The binder covers a largely helical face of an HPt domain-containing protein from Moritella, where leucines, a proline and tyrosines lie among charged side chains.

The target's sequence is MNIDISDSLRHFFGRYSEERRLPLYRALVEELVNIHQQTALVDNDEKLNALKHQLKGICRYLSLALDEQINMMATLGQLHCLTDNIYGQVAAIEDEL

The starting design, a helical minibinder of 83 residues, is SLEELEKEAEELSEESSEIKPELKDAAEEFLEEFKKVVKKGKVTIEDVEEILKELAKKYTDSEYRLYYKTVELVFKKEIEKMQ

Predicted starting complex, target first:
Amino acid sequence: MNIDISDSLRHFFGRYSEERRLPLYRALVEELVNIHQQTALVDNDEKLNALKHQLKGICRYLSLALDEQINMMATLGQLHCLTDNIYGQVAAIEDEL
Amino acid sequence: SLEELEKEAEELSEESSEIKPELKDAAEEFLEEFKKVVKKGKVTIEDVEEILKELAKKYTDSEYRLYYKTVELVFKKEIEKMQ
Repeated sequence: MNIDISDSLRHFFGRYSEERRLPLYRALVEELVNIHQQTALVDNDEKLNALKHQLKGICRYLSLALDEQINMMATLGQLHCLTDNIYGQVAAIEDEL
Repeated sequence: SLEELEKEAEELSEESSEIKPELKDAAEEFLEEFKKVVKKGKVTIEDVEEILKELAKKYTDSEYRLYYKTVELVFKKEIEKMQ
């Protein structure tokens, strides 16, 4: 299932002043990298639930309607793939900021 | 300058509150606490981190994490410029 969030990301960052876009972008990347790294390390139901909660919070902040997709993730591997896809799209807009 | 830091804090609070209205109370509370630190005549990143730590006890939703990280990075950058 392919999730395309590029237009939503452009709208979100576009609402911030130019001076705030880069720190906000950096914060987003750091949080996504943290989740991405943790999903790659250790299978653990408690960790899975905590990371799903964190990613849902990021997505809600960005006004992305991904709660259902995230809720459906049953393994850290699935969450890792979703997080990687989101990160890739976030990275792709860096030069537009 | 401390004046530039306070202006940055005011702008960030206003911007965050308009874009994410649910952040309004947290953003206003950050600004209030930040102004108290500015009145002491020196602002360190540890001061900012302590304010955020106390806010995180009160405003606990996962959505606030990105806001707190953004605030931390903005002021880490600005405070480093002053040194």

All structures and outcomes here are computed rather than measured, with each effect drawn from a comparison of predicted interfaces. Every trial is made on the best design so far, called the template, and judged against it.

In the variant with isoleucine 19 to lysine and threonine 70 to asparagine, the binder's predicted hold on the target is far weaker. In the template, Ile19 of helix 1 lies against the target's Arg15 and Tyr16, and Thr70 of helix 4 against its Leu24. The variant cannot be placed reliably. Greater polarity may spoil either contact, and neither substitution is kept.

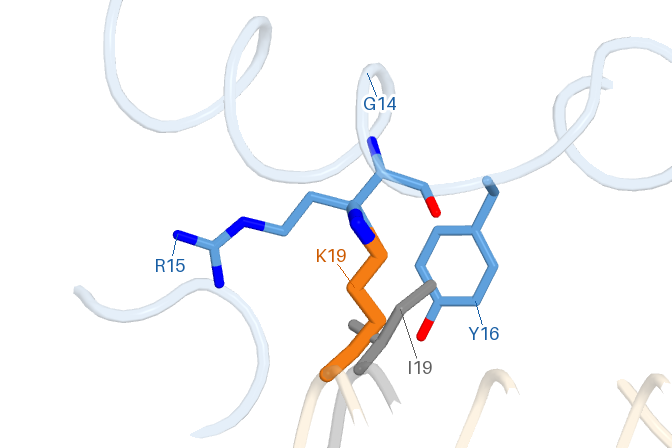
Isoleucine 19 to lysine, with the old side chain gray, the new one orange and the target's Gly14, Arg15 and Tyr16 blue. Dashes in these pictures mark polar contacts in a single prediction; the text follows the consensus of the predictions, so the two can differ.

The next trial pairs leucine 73 to asparagine with lysine 77 to methionine, and the predicted effect is favorable for binding. Both sit in helix 4. Leu73 rests on the target's Arg26 and Ala27, whereas Asn73 meets the target's Pro23 and hydrogen-bonds to its backbone. Met77 also reaches this proline, where Lys77 has no lasting partner. A backbone bond and nonpolar cover for the ring could each contribute. This variant becomes the template.

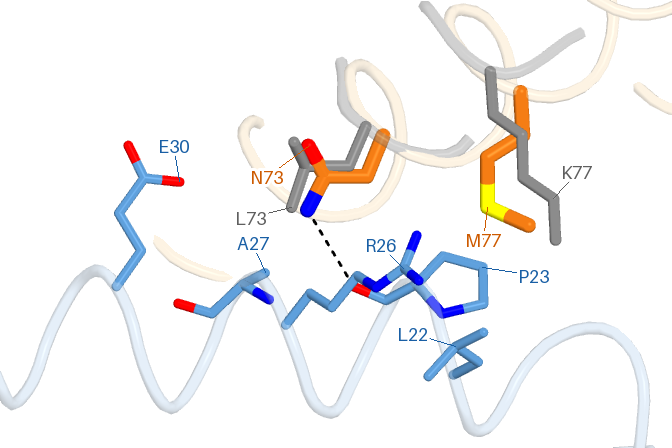
Leucine 73 to asparagine and lysine 77 to methionine, near the target's Pro23, Arg26 and Ala27.

If you change glutamate 11 to methionine and methionine 77 to glutamine, predicted binding stays about where it is. In helix 1, position 11 trades a salt bridge with the target's Arg20 for a glancing contact, while position 77 leaves the target's Pro23 to hydrogen-bond with Arg26. The changes may be individually minor or may offset each other. The template stands.

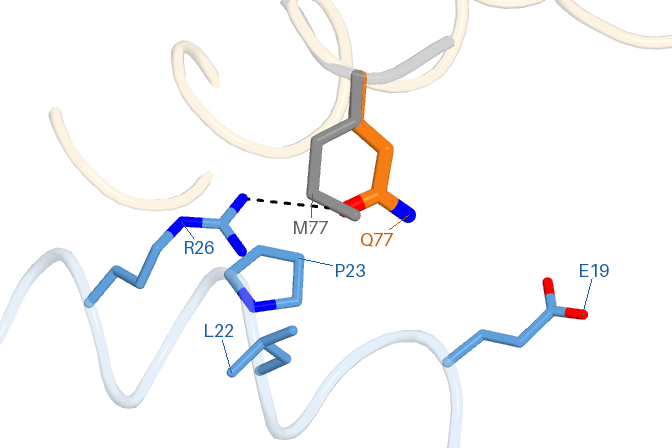
Methionine 77 to glutamine, beside the target's Pro23 and Arg26.

For this binder, lysine 20 to asparagine with leucine 66 to tryptophan is predicted to hinder binding severely. The binder's loop residue Lys20 lies along the target's Tyr61 and hydrogen-bonds to the backbone of Arg60 and Tyr61. Leu66, in helix 4, nestles among the target's Ala27, Leu28 and Tyr61. Asparagine may be too short or tryptophan too bulky, but no dependable complex emerges to show which. The pair is discarded.

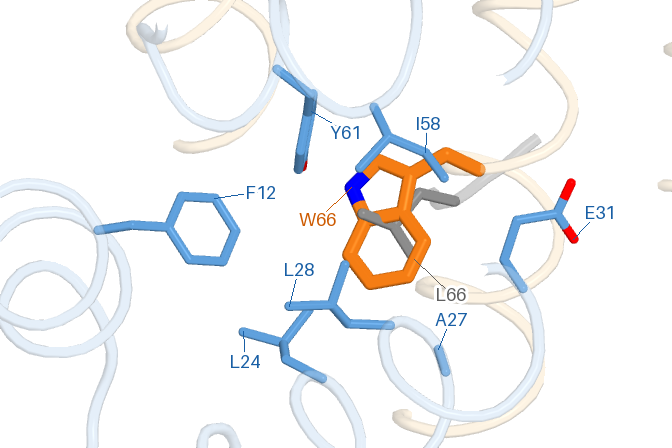
Leucine 66 to tryptophan, among the target's Leu24, Ala27, Leu28 and Tyr61.

With glutamate 8 to asparagine and glutamate 63 to lysine, the binder's modelled hold is weaker. In helix 1, Glu8's salt bridge to the target's Arg20 gives way to a backbone hydrogen bond. In helix 4, Glu63 leans on the target's Arg60 and Tyr61, but Lys63 only grazes Gly57 and Tyr61. Both substitutions remove negative charge beside an arginine, a plausible cost, and the template is retained.

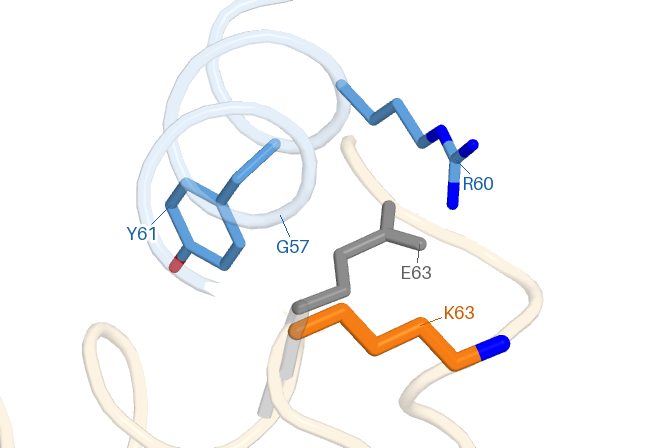
Glutamate 63 to lysine, facing the target's Gly57, Arg60 and Tyr61.

For glutamate 15 to threonine with tyrosine 67 to phenylalanine, the computed effect on binding is strongly unfavorable. From helix 1, Glu15 hydrogen-bonds to both side chain and backbone of the target's Ser17 and forms a salt bridge with Arg20. Tyr67, in helix 4, merely brushes the target's Tyr61. The variant's placement is uncertain, though a short, neutral threonine seems unlikely to replace the glutamate's bonds. Neither change is carried forward.

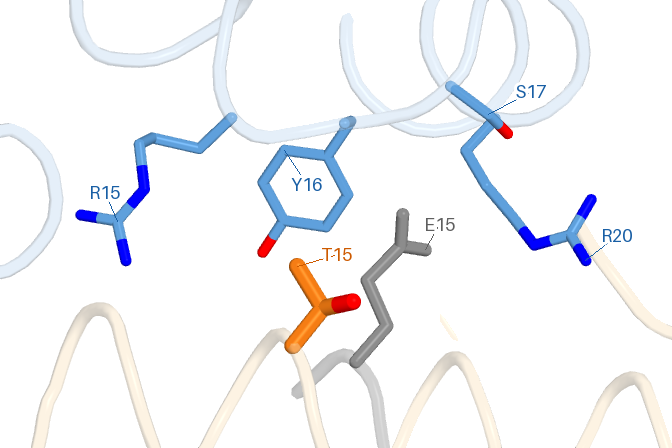
Glutamate 15 to threonine, near the target's Tyr16, Ser17 and Arg20.

If you change serine 16 to threonine and glutamate 72 to tyrosine, predicted binding goes up. These positions, in helices 1 and 4, make no consistent contact with the target before or after. Elsewhere, the binder's Tyr67 settles against the target's Tyr61. An indirect effect is possible, but the contacts do not establish a cause. Both substitutions enter the template.

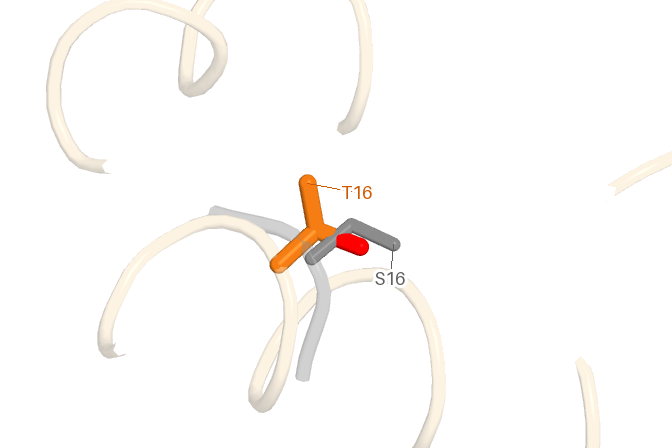
Serine 16 to threonine, with no target residue near enough to be drawn.

Together, serine 62 to tyrosine and leucine 66 to lysine are expected to hinder binding greatly. Ser62, in helix 4, touches the target's His53 and hydrogen-bonds to its backbone, while Leu66 occupies the nonpolar patch around the target's Leu28. The variant finds no trustworthy docking position. Burying a charge at 66 would probably be costly, although a large ring at 62 could also interfere. The template stays.

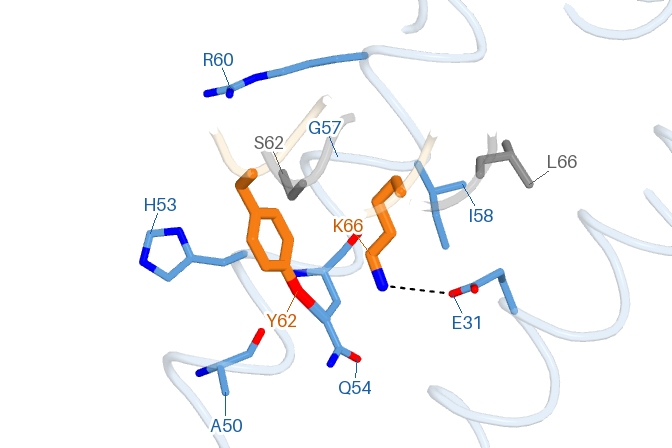
Leucine 66 to lysine and serine 62 to tyrosine, with the target's Glu31, His53, Gln54 and Gly57.

In the variant with serine 62 to leucine and methionine 77 to serine, the predicted hold is weaker. Leu62 contacts the target's His53 and Gln54 but lacks serine's hydrogen bond, and Ser77 gives up methionine's contact with the target's Pro23. Either loss could account for the decline, and the pair is set aside.

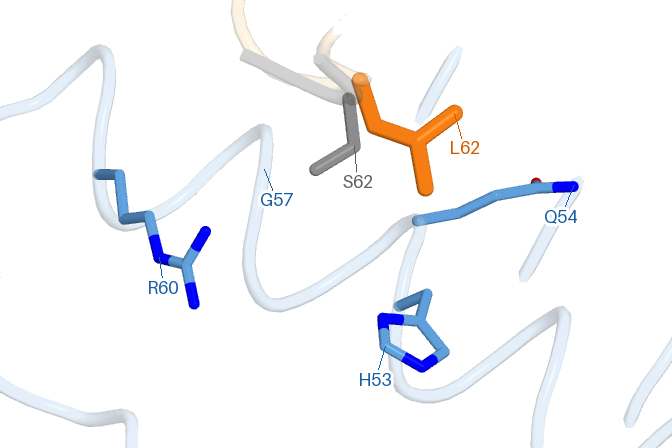
Serine 62 to leucine, beside the target's His53 and Gln54.

Glutamate 63 to arginine, made alone, has an unfavorable effect on predicted binding. Where Glu63 sits against the target's Arg60 and Tyr61, Arg63 only skims them and Gly57. The binder's Lys20 also loses its bond to the Arg60 backbone, and Glu11 its salt bridge with the target's Arg20. Repulsion from Arg60 would fit both this result and the earlier trial with lysine here. The template keeps Glu63.

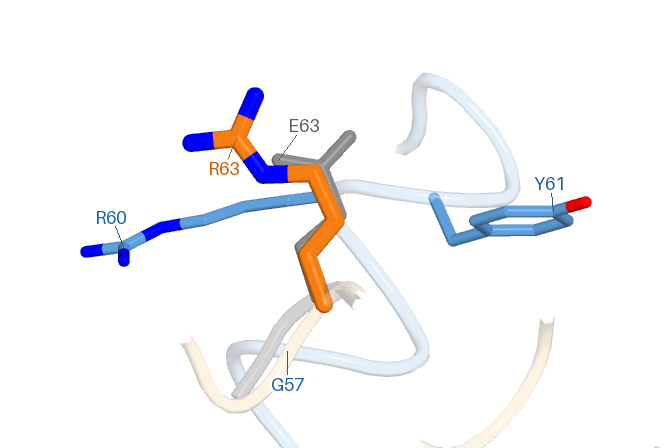
Glutamate 63 to arginine, facing the target's Gly57, Arg60 and Tyr61.

If you change lysine 53 to glutamate and arginine 65 to alanine, computed binding stays roughly level. The binder's position 53, in helix 3, has no regular target partner in either form. Arg65, in helix 4, forms a salt bridge with the target's Glu31 that alanine cannot make. That bridge appears dispensable, perhaps because water competes well for such charges. The template is unchanged.

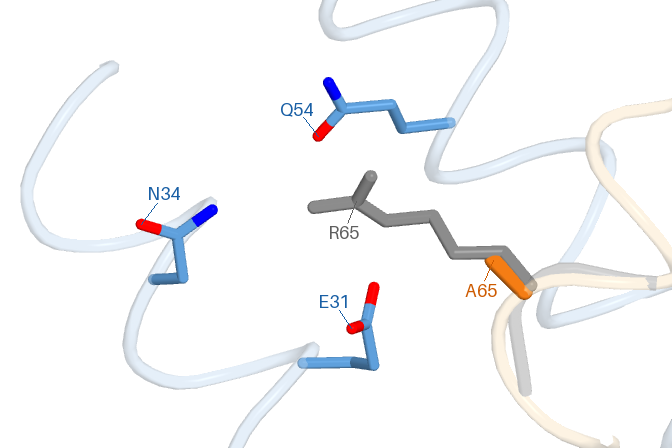
Arginine 65 to alanine, near the target's Glu31, Asn34 and Gln54.

For this binder, lysine 20 to tryptophan is predicted to hinder binding sharply. Trp20 still lies on the target's Tyr61 and finds a hydrogen bond to Tyr16, but the bonds to the backbone of Arg60 and Tyr61 disappear. The binder's Glu63 and Tyr67 lose their packing against Tyr61 as well. A slender chain tipped with an ammonium group seems to suit this site, reaching backbone oxygens without crowding its neighbors. Lys20 is retained.

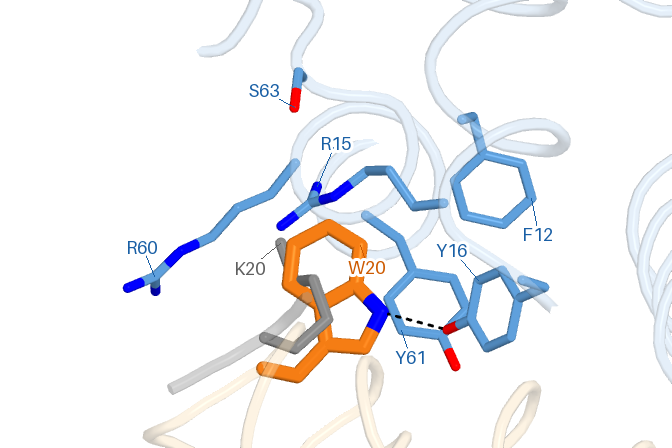
Lysine 20 to tryptophan, among the target's Tyr16, Arg60, Tyr61 and Ser63.

With tyrosine 72 to lysine and asparagine 73 to arginine, the binder's expected hold is weaker. Position 72 still has no steady partner. Arg73 stretches across the target's Pro23, Arg26 and Ala27 and pairs with Glu30, but forfeits asparagine's bond to the Pro23 backbone. The added contacts apparently fail to repay the loss of that bond, of Tyr72, or of both. The variant is dropped.

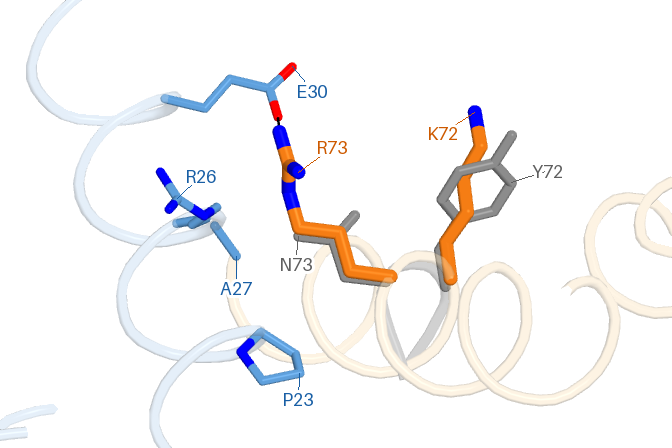
Asparagine 73 to arginine and tyrosine 72 to lysine, with the target's Pro23, Arg26, Ala27 and Glu30.

The trial of glutamate 15 to aspartate with leucine 23 to arginine is highly unfavorable for modelled binding. Asp15, one carbon shorter, preserves the salt bridge to the target's Arg20 but loses the hydrogen bonds to Ser17. In the binder's loop, Leu23 touches the target's Tyr61 and Arg23 does not, and the binder's Glu63 slips off that tyrosine too. Reach at 15 and nonpolar character at 23 may both matter. The template keeps both original residues.

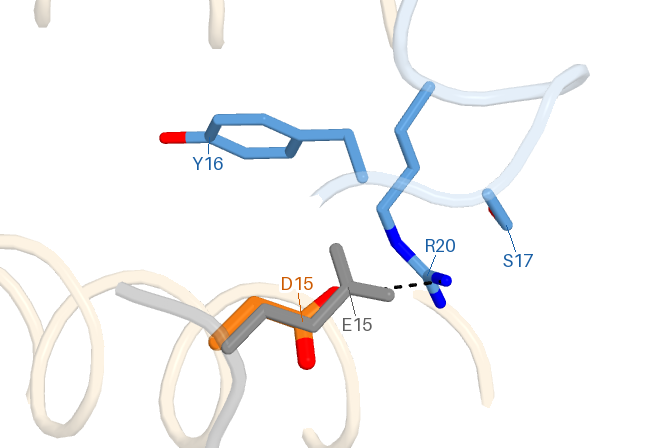
Glutamate 15 to aspartate, near the target's Tyr16, Ser17 and Arg20.

If you change tyrosine 67 to phenylalanine and threonine 70 to isoleucine, predicted binding hardly moves. Phe67 meets the target's Tyr61 as tyrosine does, and Ile70 keeps threonine's contact with the target's Leu24 while adding one with Tyr61. Neither hydroxyl seems essential, yet the extra nonpolar contact brings no clear gain, so the pair is not adopted.

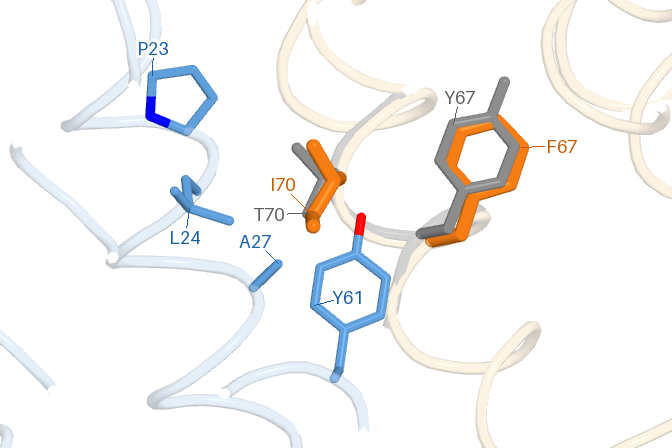
Threonine 70 to isoleucine and tyrosine 67 to phenylalanine, beside the target's Leu24 and Tyr61.

For this binder, tyrosine 67 to phenylalanine with methionine 77 to lysine is computed to be about neutral for binding. Phe67 again maintains the contact with the target's Tyr61, while Lys77 leaves the target's Pro23 and only brushes Glu19. The template stands. By inference, the earlier gain at 73 and 77 may owe more to Asn73, and the earlier collapse at 15 and 67 more to losing Glu15.

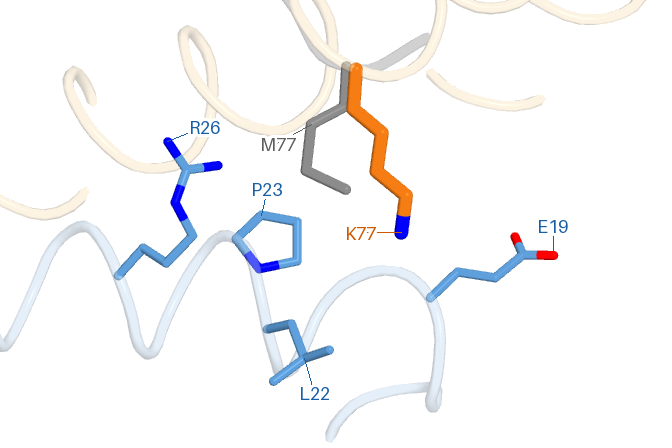
Methionine 77 to lysine, near the target's Glu19 and Pro23.

In the alanine 26 to leucine variant, the binder's predicted hold on the target is stronger. This position in helix 2 makes no sustained target contact with either side chain, but the binder's Leu66 gains one with the target's Leu24. The larger residue may adjust the binder's internal packing, although the contacts alone do not show how. The substitution is kept.

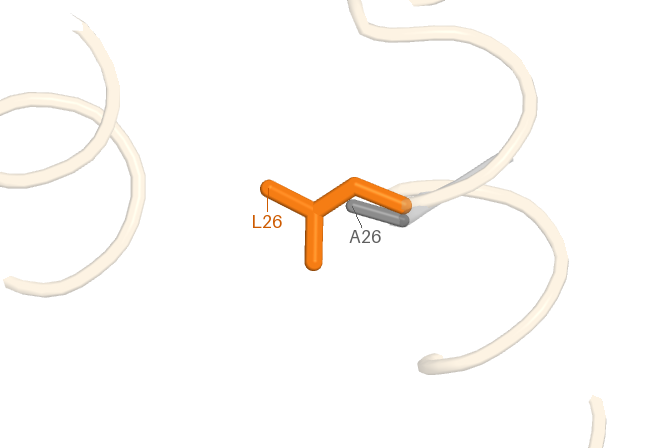
Alanine 26 to leucine, with no target residue close enough to appear.

The best design overall thus carries serine 16 to threonine, alanine 26 to leucine, glutamate 72 to tyrosine, leucine 73 to asparagine and lysine 77 to methionine. It is predicted to bind far better than the starting design, and its interface is modelled with confidence.

Its sequence is SLEELEKEAEELSEETSEIKPELKDLAEEFLEEFKKVVKKGKVTIEDVEEILKELAKKYTDSEYRLYYKTVYNVFKMEIEKMQ

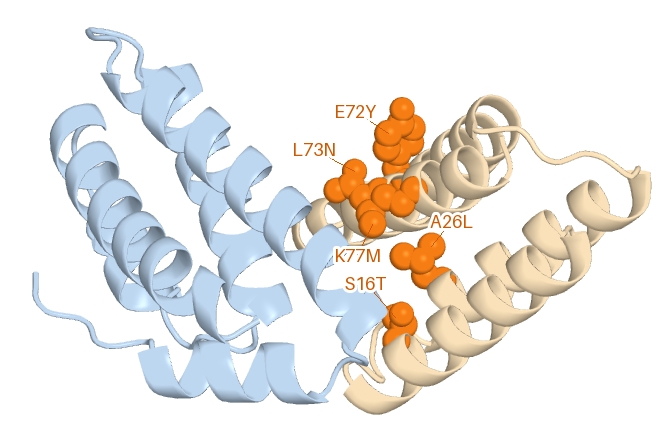
The whole final complex, with the target pale blue, the binder pale orange and the side chains that differ from the start as orange spheres.

The predictions favor a binder that surrounds the target's Tyr61 and the neighboring Leu24, Ala27 and Leu28 with well-fitted side chains. The clearest evidence, from single substitutions, supports lysine at binder position 20, bonding to the target's backbone, and glutamate at 63, beside the target's Arg60. Paired substitutions suggest leucines at 23 and 66 and isoleucine at 19, while 67 accepts tyrosine or phenylalanine and 70 accepts threonine or isoleucine.

Around this center, the favored designs place polar groups at the proper reach: Glu15 to the target's Ser17 and Arg20, Ser62 to the backbone of its His53, and Asn73 to the backbone of its Pro23. Binder positions 11, 65 and 77 appear more forgiving, and residues outside the interface, such as Leu26, can improve predicted binding. The predictions argue against tryptophan at 20 and positive charge at 63 and, less directly, against a shortened side chain at 15, charge at 19, 23 or 66, and bulk at 62 or 66.